Changes to a nanobody against UPF0250 protein Shal_3239

The target was UPF0250 protein Shal_3239 from Shewanella halifaxensis: MLDTKFDELMEFPSSFPFKIVGDASDTLADRVVAVAQSLAPDDYTPITKVSSKGTYNSVTIRITVTSKEQIEQLYTQLAAIEGVKRVL

The starting nanobody, numbered sequentially along its chain, was: DVQLVESGGGLVQAGGSLRLSCAASGFTFELDFMYWGRQAPGKGREWVSGIDDDDTPFAYASSVKGRFTISRDNAKNTLYLQMNNLKPEDTALYYCARVYEGSFFPFNFELHHWGQGTQVTVSS

The predicted pose of the binder on its target:
């Protein structure tokens, strides 16, 4: 595994975009916001897009992150959401 | 099949400019985040910058901030890196990347689809 050195390349705090792609669901955005609220309470307005075939939803949420560890926790918990295929 | 093809590298003098391109195919480019990375001789790969699906840049490396600009053209499925005021330490093989499908750890470079790269050499 190559060393990313991500924490050496970013200044914190930073507004970092997270994109969650999962099976189409009316509740995906709410579940994404719940994870964001648990780790970084804030006022969130996520943007949801539907794939051209309607099979997937894409939720984009910008979260102000304060450390590499918080980013890693966010990715881990977002990836654990039922039906999620990718967290970018 | 995902394909990423970088171009636009070359030999330039310090202070010069280059514009790199990355032609993408095999995925829904306009819905993905895209990244540039680089690898200097004898070093590991490092992040350069990322861009979201709405053409909004993020995560510029401090060494390139203010000099490099990431952008994309979703109609052409193409990612760009405008590099200005180039320095000899910018000499590297430059790659574009996206995260593998099914991957959840974008900060691990082993979890990215990478292009073959385009060489940038900056002479002093």

Nothing here was measured; every structure and every effect on binding was predicted.

The first mutant combined D53W in the binder's CDR2 loop with E101Y in CDR3. The starting design had no reliable position on the target, so neither acid had known contacts. In essence, the changes reduced predicted binding. The mutant could not be placed reliably either, and the starting sequence remained the working design.

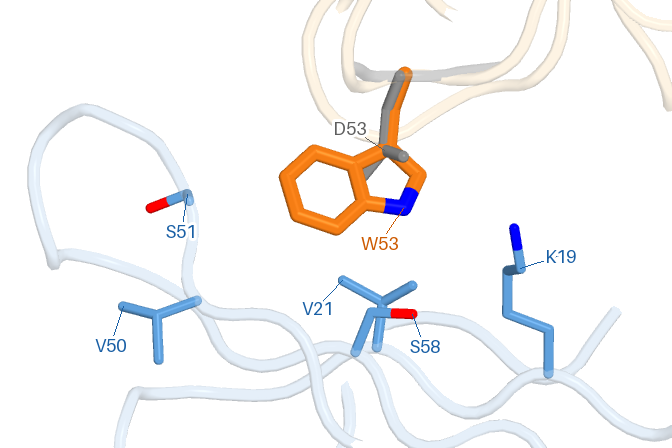
D53W near target K19, V50 and S51, with the old binder laid onto the new pose, the old side chain gray, the new one orange and target residues blue. In every panel, a dashed line is a polar contact in that particular model; the discussion ignores those that don't recur across predictions.

The next changes were F33V in CDR1 and V99E and F105T in CDR3, again at positions without known partners. This mutant was predicted to engage the target less strongly than the working design. Its placement was also uncertain, leaving no contacts to explain the loss.

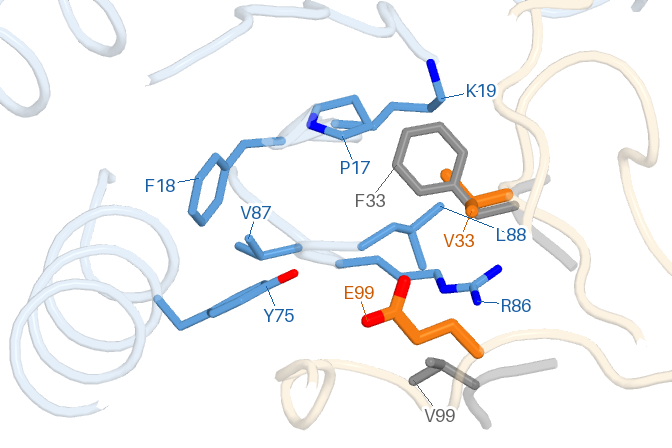
F33V and V99E near target P17, K19, R86 and L88.

F58W and P106Y enlarged one side chain each in CDR2 and CDR3, neither with established contacts. Swapping them in left a weaker predicted binder. No dependable binding geometry emerged with the added bulk, and the changes were dropped.

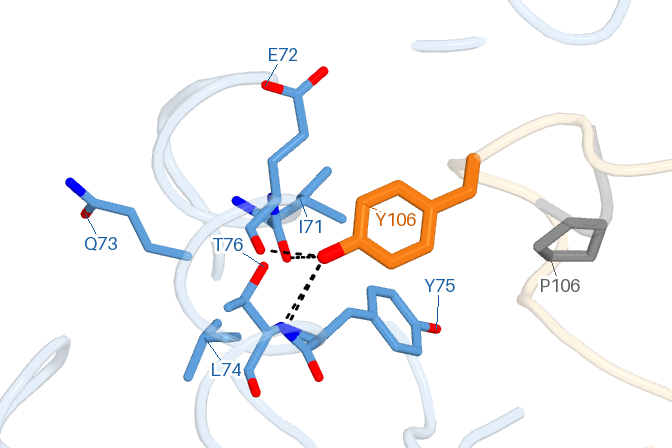
P106Y near target I71, E72 and Y75, with the old binder laid onto the new pose.

L31D, D54N and S103A altered one residue in each CDR, none with a known partner. Predicted affinity improved, and this mutant became the working design. The binder could now be placed: its D31 made a backbone hydrogen bond to target K19, its A103 grazed target V87, and its N54 had no lasting contact. An acid near the lysine may have helped, but the three contributions could not be separated.

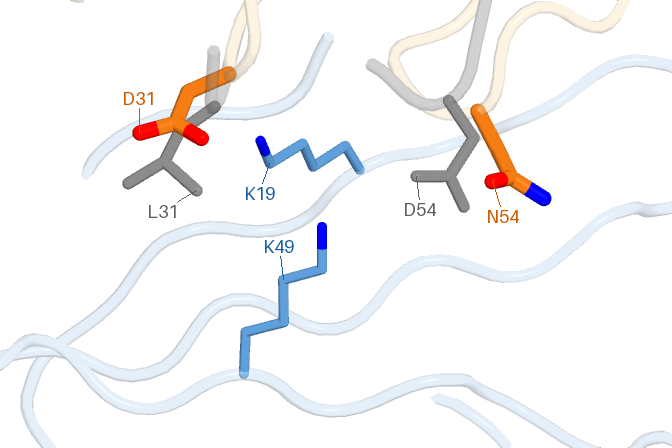
L31D and D54N near target K19 and K49.

P57N, F104L and F107H replaced a CDR2 proline that brushed target R62 and two CDR3 rings that rested on target A79 and I71, respectively. Against the working design, the computed outcome was strongly negative for binding. The complex lost its defined arrangement, possibly because the proline had stiffened CDR2 or because histidine was too polar for the isoleucine surface.

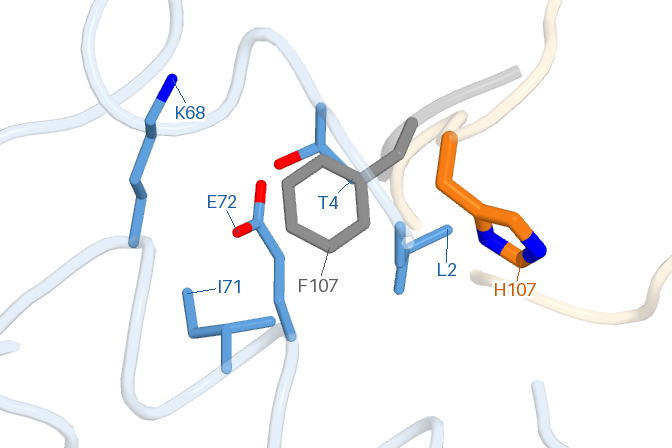
F107H near target L2, I71 and E72.

A59D, E101D and P106E came next. Binder A59 had lain against target M10 and binder P106 against target Y75, while binder E101 only just reached target R86. With the changes introduced, predicted affinity fell sharply. No reliable placement remained, plausibly because two nonpolar contact sites now held carboxylates, which are costly to withdraw from water.

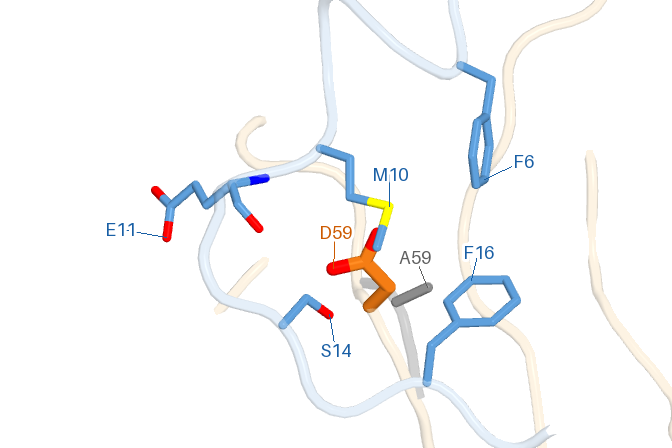
A59D near target F6, M10 and E11, with the mutant laid onto the earlier design's pose.

R98E and F107T changed a CDR3 arginine that sat near the like charge of target R86 and the ring that rested on target I71. The pair essentially left predicted binding as it was and was not kept. Binder E98 formed a salt bridge with target R86, but binder T107 merely skimmed target L2, and the bridge from binder K65 to target E11 disappeared. Gains and losses may have cancelled.

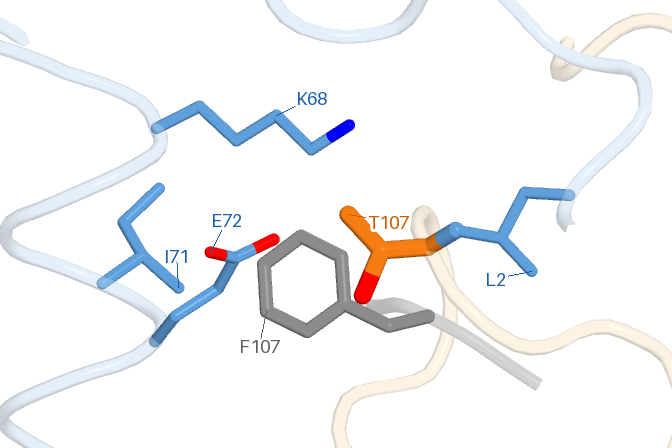
F107T near target L2, K68 and I71.

G102D and F104Y altered a glycine in slight contact with target K85 and R86 and the phenylalanine against target A79. The mutant was predicted to engage the target about as strongly as the working design, which was retained. Binder D102 found no steady partner, while binder Y104 covered target A79 and V87. Binder E101 gained a backbone hydrogen bond to target R86, and binder F105 met target E72. Why these additions brought no benefit was unclear.

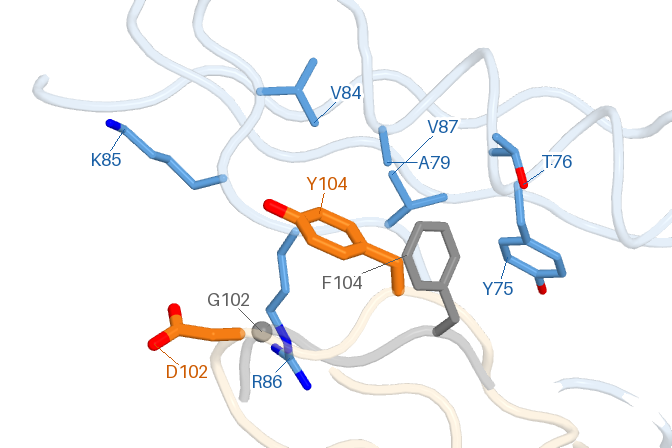
F104Y and G102D near target A79, K85, R86 and V87.

F33V, G102E and F104L changed the same two CDR3 residues along with a ring that spanned target P17, K19 and L88. Swapping them in left an about equally good predicted binder, which was not adopted. Binder V33 kept only target L88, binder E102 had no stable contact, and binder L104 lay against target A79 and R86, pairing backbones with target V87. New bonds from CDR2 to target K49 perhaps offset lost salt bridges to target R86, R62 and E11.

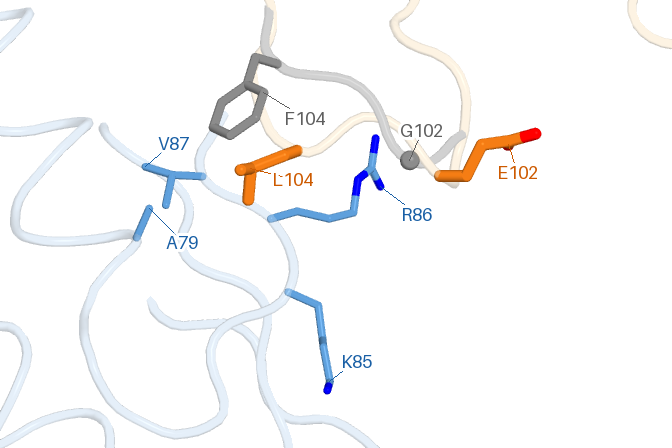
F104L and G102E near target A79, R86 and V87, with the old binder laid onto the new pose.

F33W enlarged the ring over target P17, K19 and L88, and F109S replaced a CDR3 residue with no persistent target contact. Predicted affinity worsened, and the binder's position became uncertain. Tryptophan may have been too large for the site, or binder F109 may have supported its own loop.

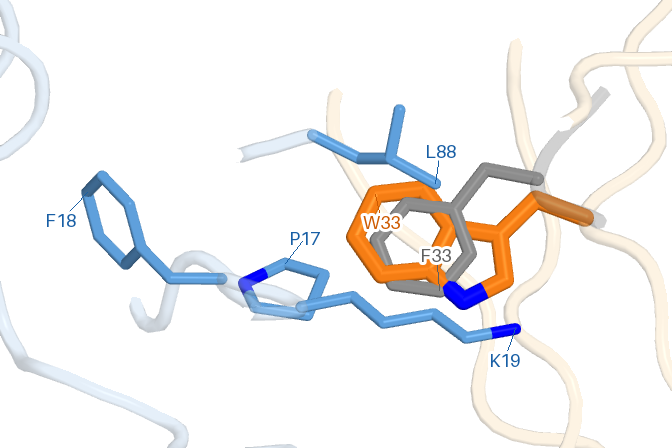
F33W near target P17, K19 and L88.

D53H, F58I and E101Y were then combined. Binder D53 had formed a salt bridge with target K19, binder F58 had leaned on target F16 and P17, and binder E101 had grazed target R86. The computed comparison with the working design was heavily unfavorable for binding. The mutant had no dependable placement, and losing both a charge pair and an aromatic contact along one target strand was a likely cause.

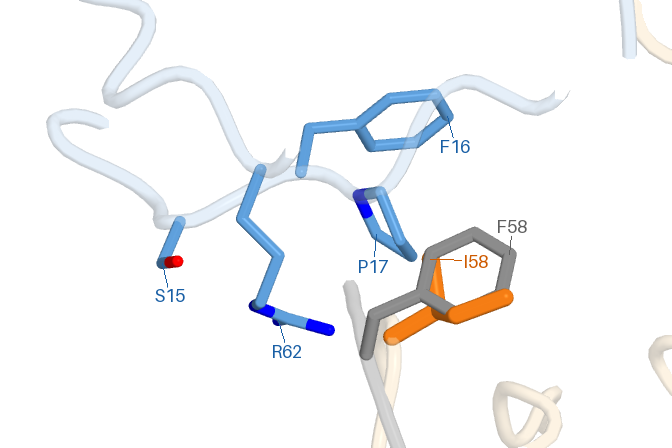
F58I near target F16, P17 and R62.

P57F, F104Y and F105L replaced the proline at the edge of target R62 and the rings on target A79 and Y75. With these in place, predicted affinity dropped steeply, and the complex was no longer well defined. Because F104Y had been tolerated in another combination, suspicion fell mainly on the other two changes.

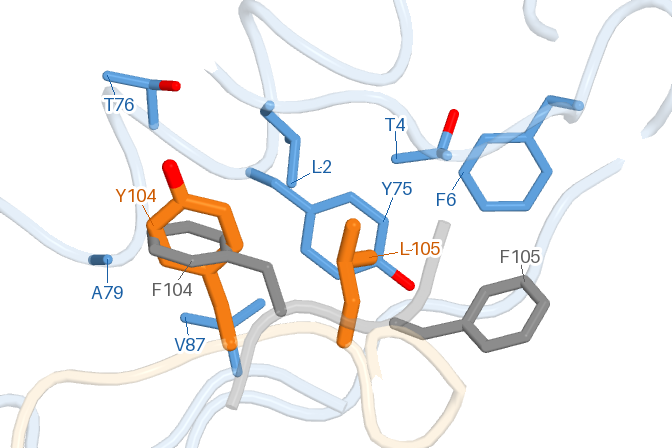
F104Y and F105L near target Y75, A79 and V87.

F33Y, D52N and E101L followed. Binder F33 had covered target P17, K19 and L88, binder D52 had touched target P17 and paired with target R62, and binder E101 had brushed target R86. The net effect was a large reduction in predicted binding. New contacts could not be assigned. Asparagine resembles aspartate in shape but cannot form a salt bridge, which offered one possible explanation.

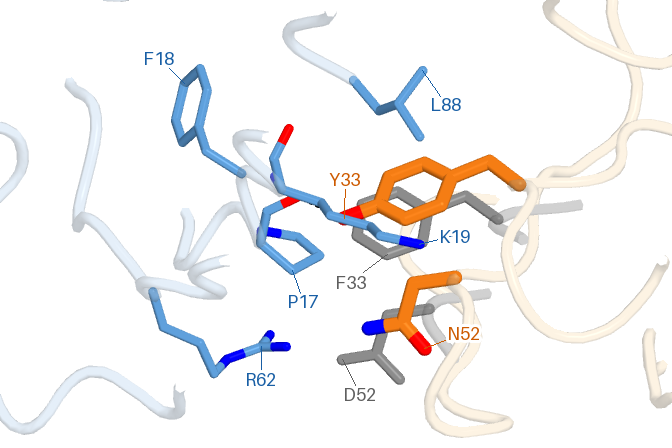
F33Y and D52N near target P17, K19 and R62.

D52A and P106W changed that same partner of target R62 and the proline against target Y75. The mutant was expected to engage the target less strongly than the working design, and its position was unresolved. The missing acid may again have mattered, as may a bulky ring in place of a compact, rigid proline.

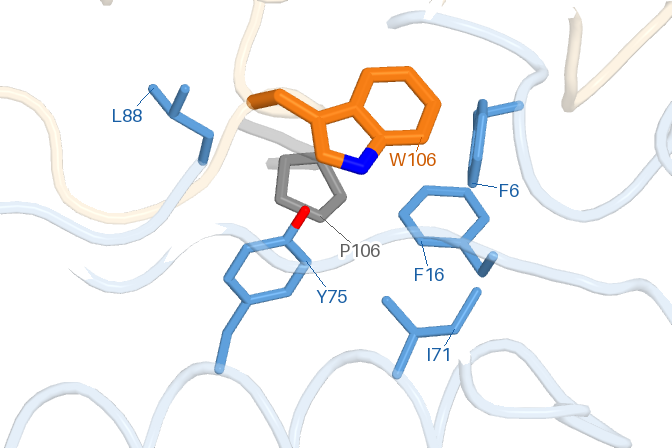
P106W near target F6, Y75 and L88, with the mutant laid onto the earlier design's pose.

D32E lengthened a CDR1 acid that formed a salt bridge with target R86, and P57H replaced the proline beside target R62. The exchange left a much weaker predicted binder with no trustworthy placement. Asparagine, phenylalanine and histidine at binder position 57 had all accompanied large losses, suggesting that proline shaped the loop, although it was never changed alone.

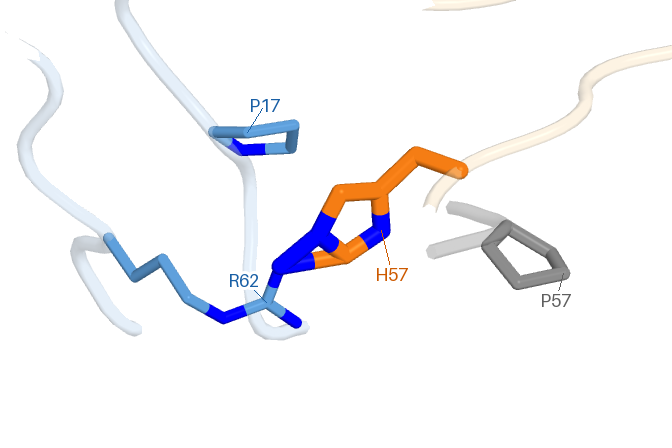
P57H near target P17 and R62.

D31Y, A59I and F107H affected, in order, a backbone hydrogen bond to target K19 and nonpolar contacts with target M10 and I71. Modelled affinity worsened. Binder Y31 kept the hydrogen bond, while binder I59 and H107 met target L9 and L2 instead. Binder W47, T56 and S62 lost their respective contacts with target F6, R62 and L9, so the cost may have come from disturbing the wider interface.

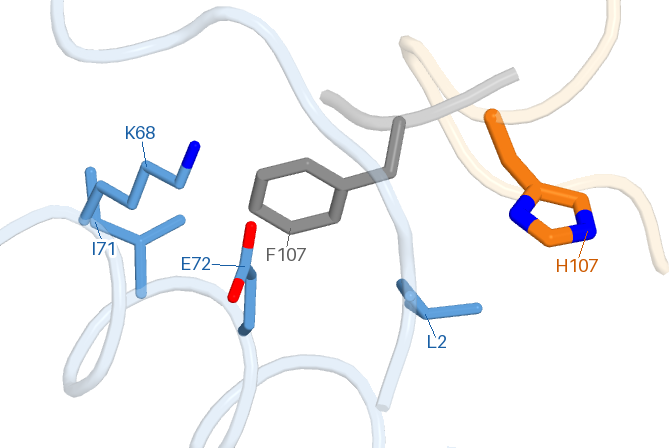
F107H near target L2, K68, I71 and E72.

D32Q and F107Y altered the acid paired with target R86 and the ring on target I71. Computed against the working design, the result was negative for binding. Binder Q32 had no lasting partner, and binder Y107 lay against target F6. Binder F33 lost target L88, and binder V99 lost a backbone hydrogen bond to target R86. A new salt bridge from binder D53 to target K49 and relief of the repulsion at binder R98 apparently did not compensate.

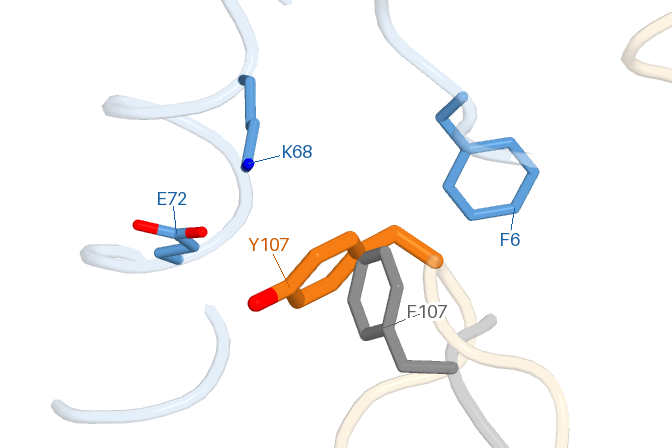
F107Y near target F6, K68 and E72, with the old binder laid onto the new pose.

T56E and N108G replaced a CDR2 threonine lying against target R62 and a CDR3 asparagine with no steady target contact. With both introduced, predicted affinity rose greatly, and the mutant became the working design. Binder E56 still lay against target R62 and added a salt bridge and a backbone hydrogen bond to it, while binder G108 lightly touched target D3.

The whole binder also shifted. Its D53 gained a salt bridge and a backbone hydrogen bond to target K49 and a hydrogen bond to target T60. Target R86 lost both its pairing with binder D32 and its unfavorable closeness to binder R98, and binder F33 left target L88. Better charge matching along CDR2 was a likely reason for the gain, though the flexible glycine may also have let CDR3 settle differently.

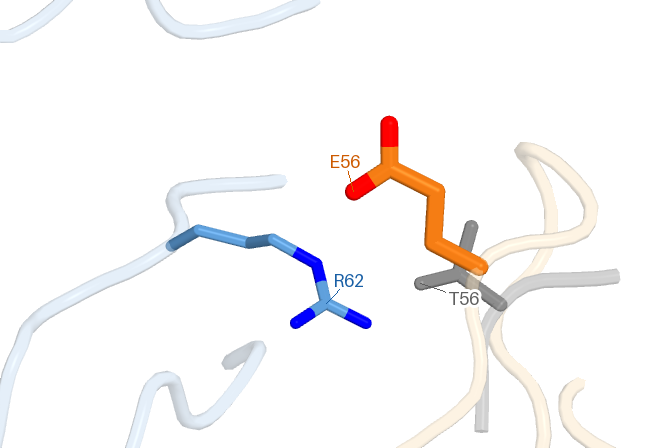
T56E beside target R62.

F33R, Y100E and F107V were made in this new background. Binder F33 had rested on target P17 and K19, binder Y100 had made a backbone hydrogen bond to target R86, and binder F107 had nestled among target L2, D3, T4 and Y75. Together the changes greatly reduced predicted binding and were discarded. Binder R33 hydrogen-bonded to the backbone of target P17 and L88, but binder E100 scarcely reached target R86 and binder V107 had no stable contact. Bonds elsewhere to target T60, E11 and R86 also vanished. The loosened CDR3 probably outweighed the new hydrogen bonds.

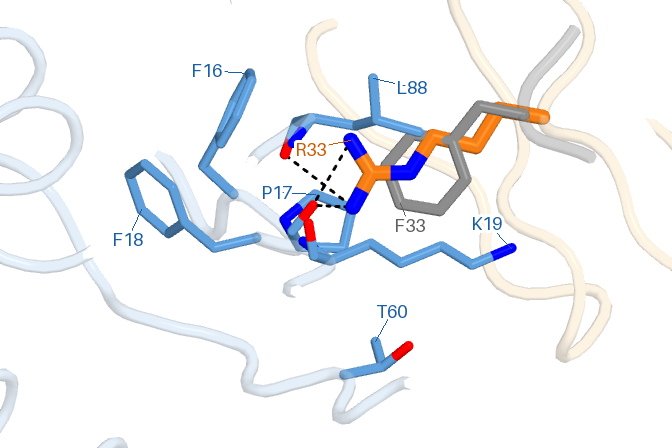
F33R near target P17, K19 and L88.

The best design overall carried L31D, D54N, T56E, S103A and N108G: DVQLVESGGGLVQAGGSLRLSCAASGFTFEDDFMYWGRQAPGKGREWVSGIDDNDEPFAYASSVKGRFTISRDNAKNTLYLQMNNLKPEDTALYYCARVYEGAFFPFGFELHHWGQGTQVTVSS

It was predicted to bind far better than the starting nanobody, with moderate confidence in the modelled interface.

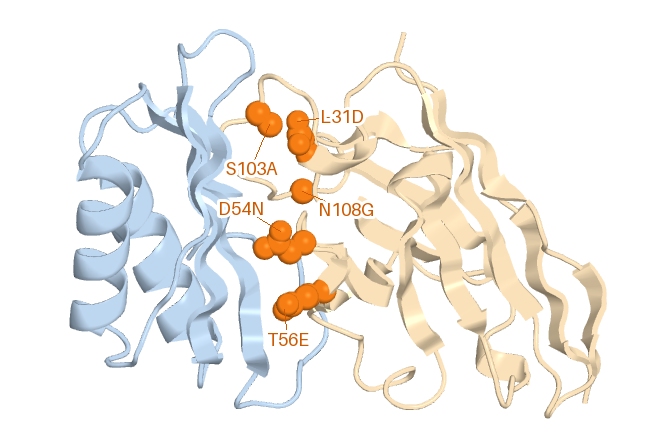
The whole final complex, with the target pale blue, the binder pale orange and the side chains that differ from the start as orange spheres.

The predictions favored a binder that met the basic residues of the target's strands with an acidic CDR2. Binder D52 and E56 paired with target R62, and binder D53 with target K19 and K49. Aromatic rings flanked these charges, with binder F33 on target P17 and K19 and binder F58 on target F6, F16 and P17. Binder D31 added a backbone hydrogen bond to target K19, and the binder's framework K65 a salt bridge to target E11.

In CDR3 the predictions favored a nonpolar run from binder F104 to F107, covering target Y75 and A79 on a helix and residues at both ends of the target chain. Target R86 and V87 were held by backbone hydrogen bonds, and extra acids at binder positions 98 and 102 brought no net predicted gain. Leucine or tyrosine at binder position 104, valine at 33 and threonine at 107 were tolerated in some combinations before the binder shifted.

The predictions argued against removing the acids at binder positions 52 and 53, replacing the prolines at 57 and 106, or putting charge at the nonpolar contacts made by positions 33, 59 and 106. Every mutant carried several changes, so each of these preferences remained an inference from combinations.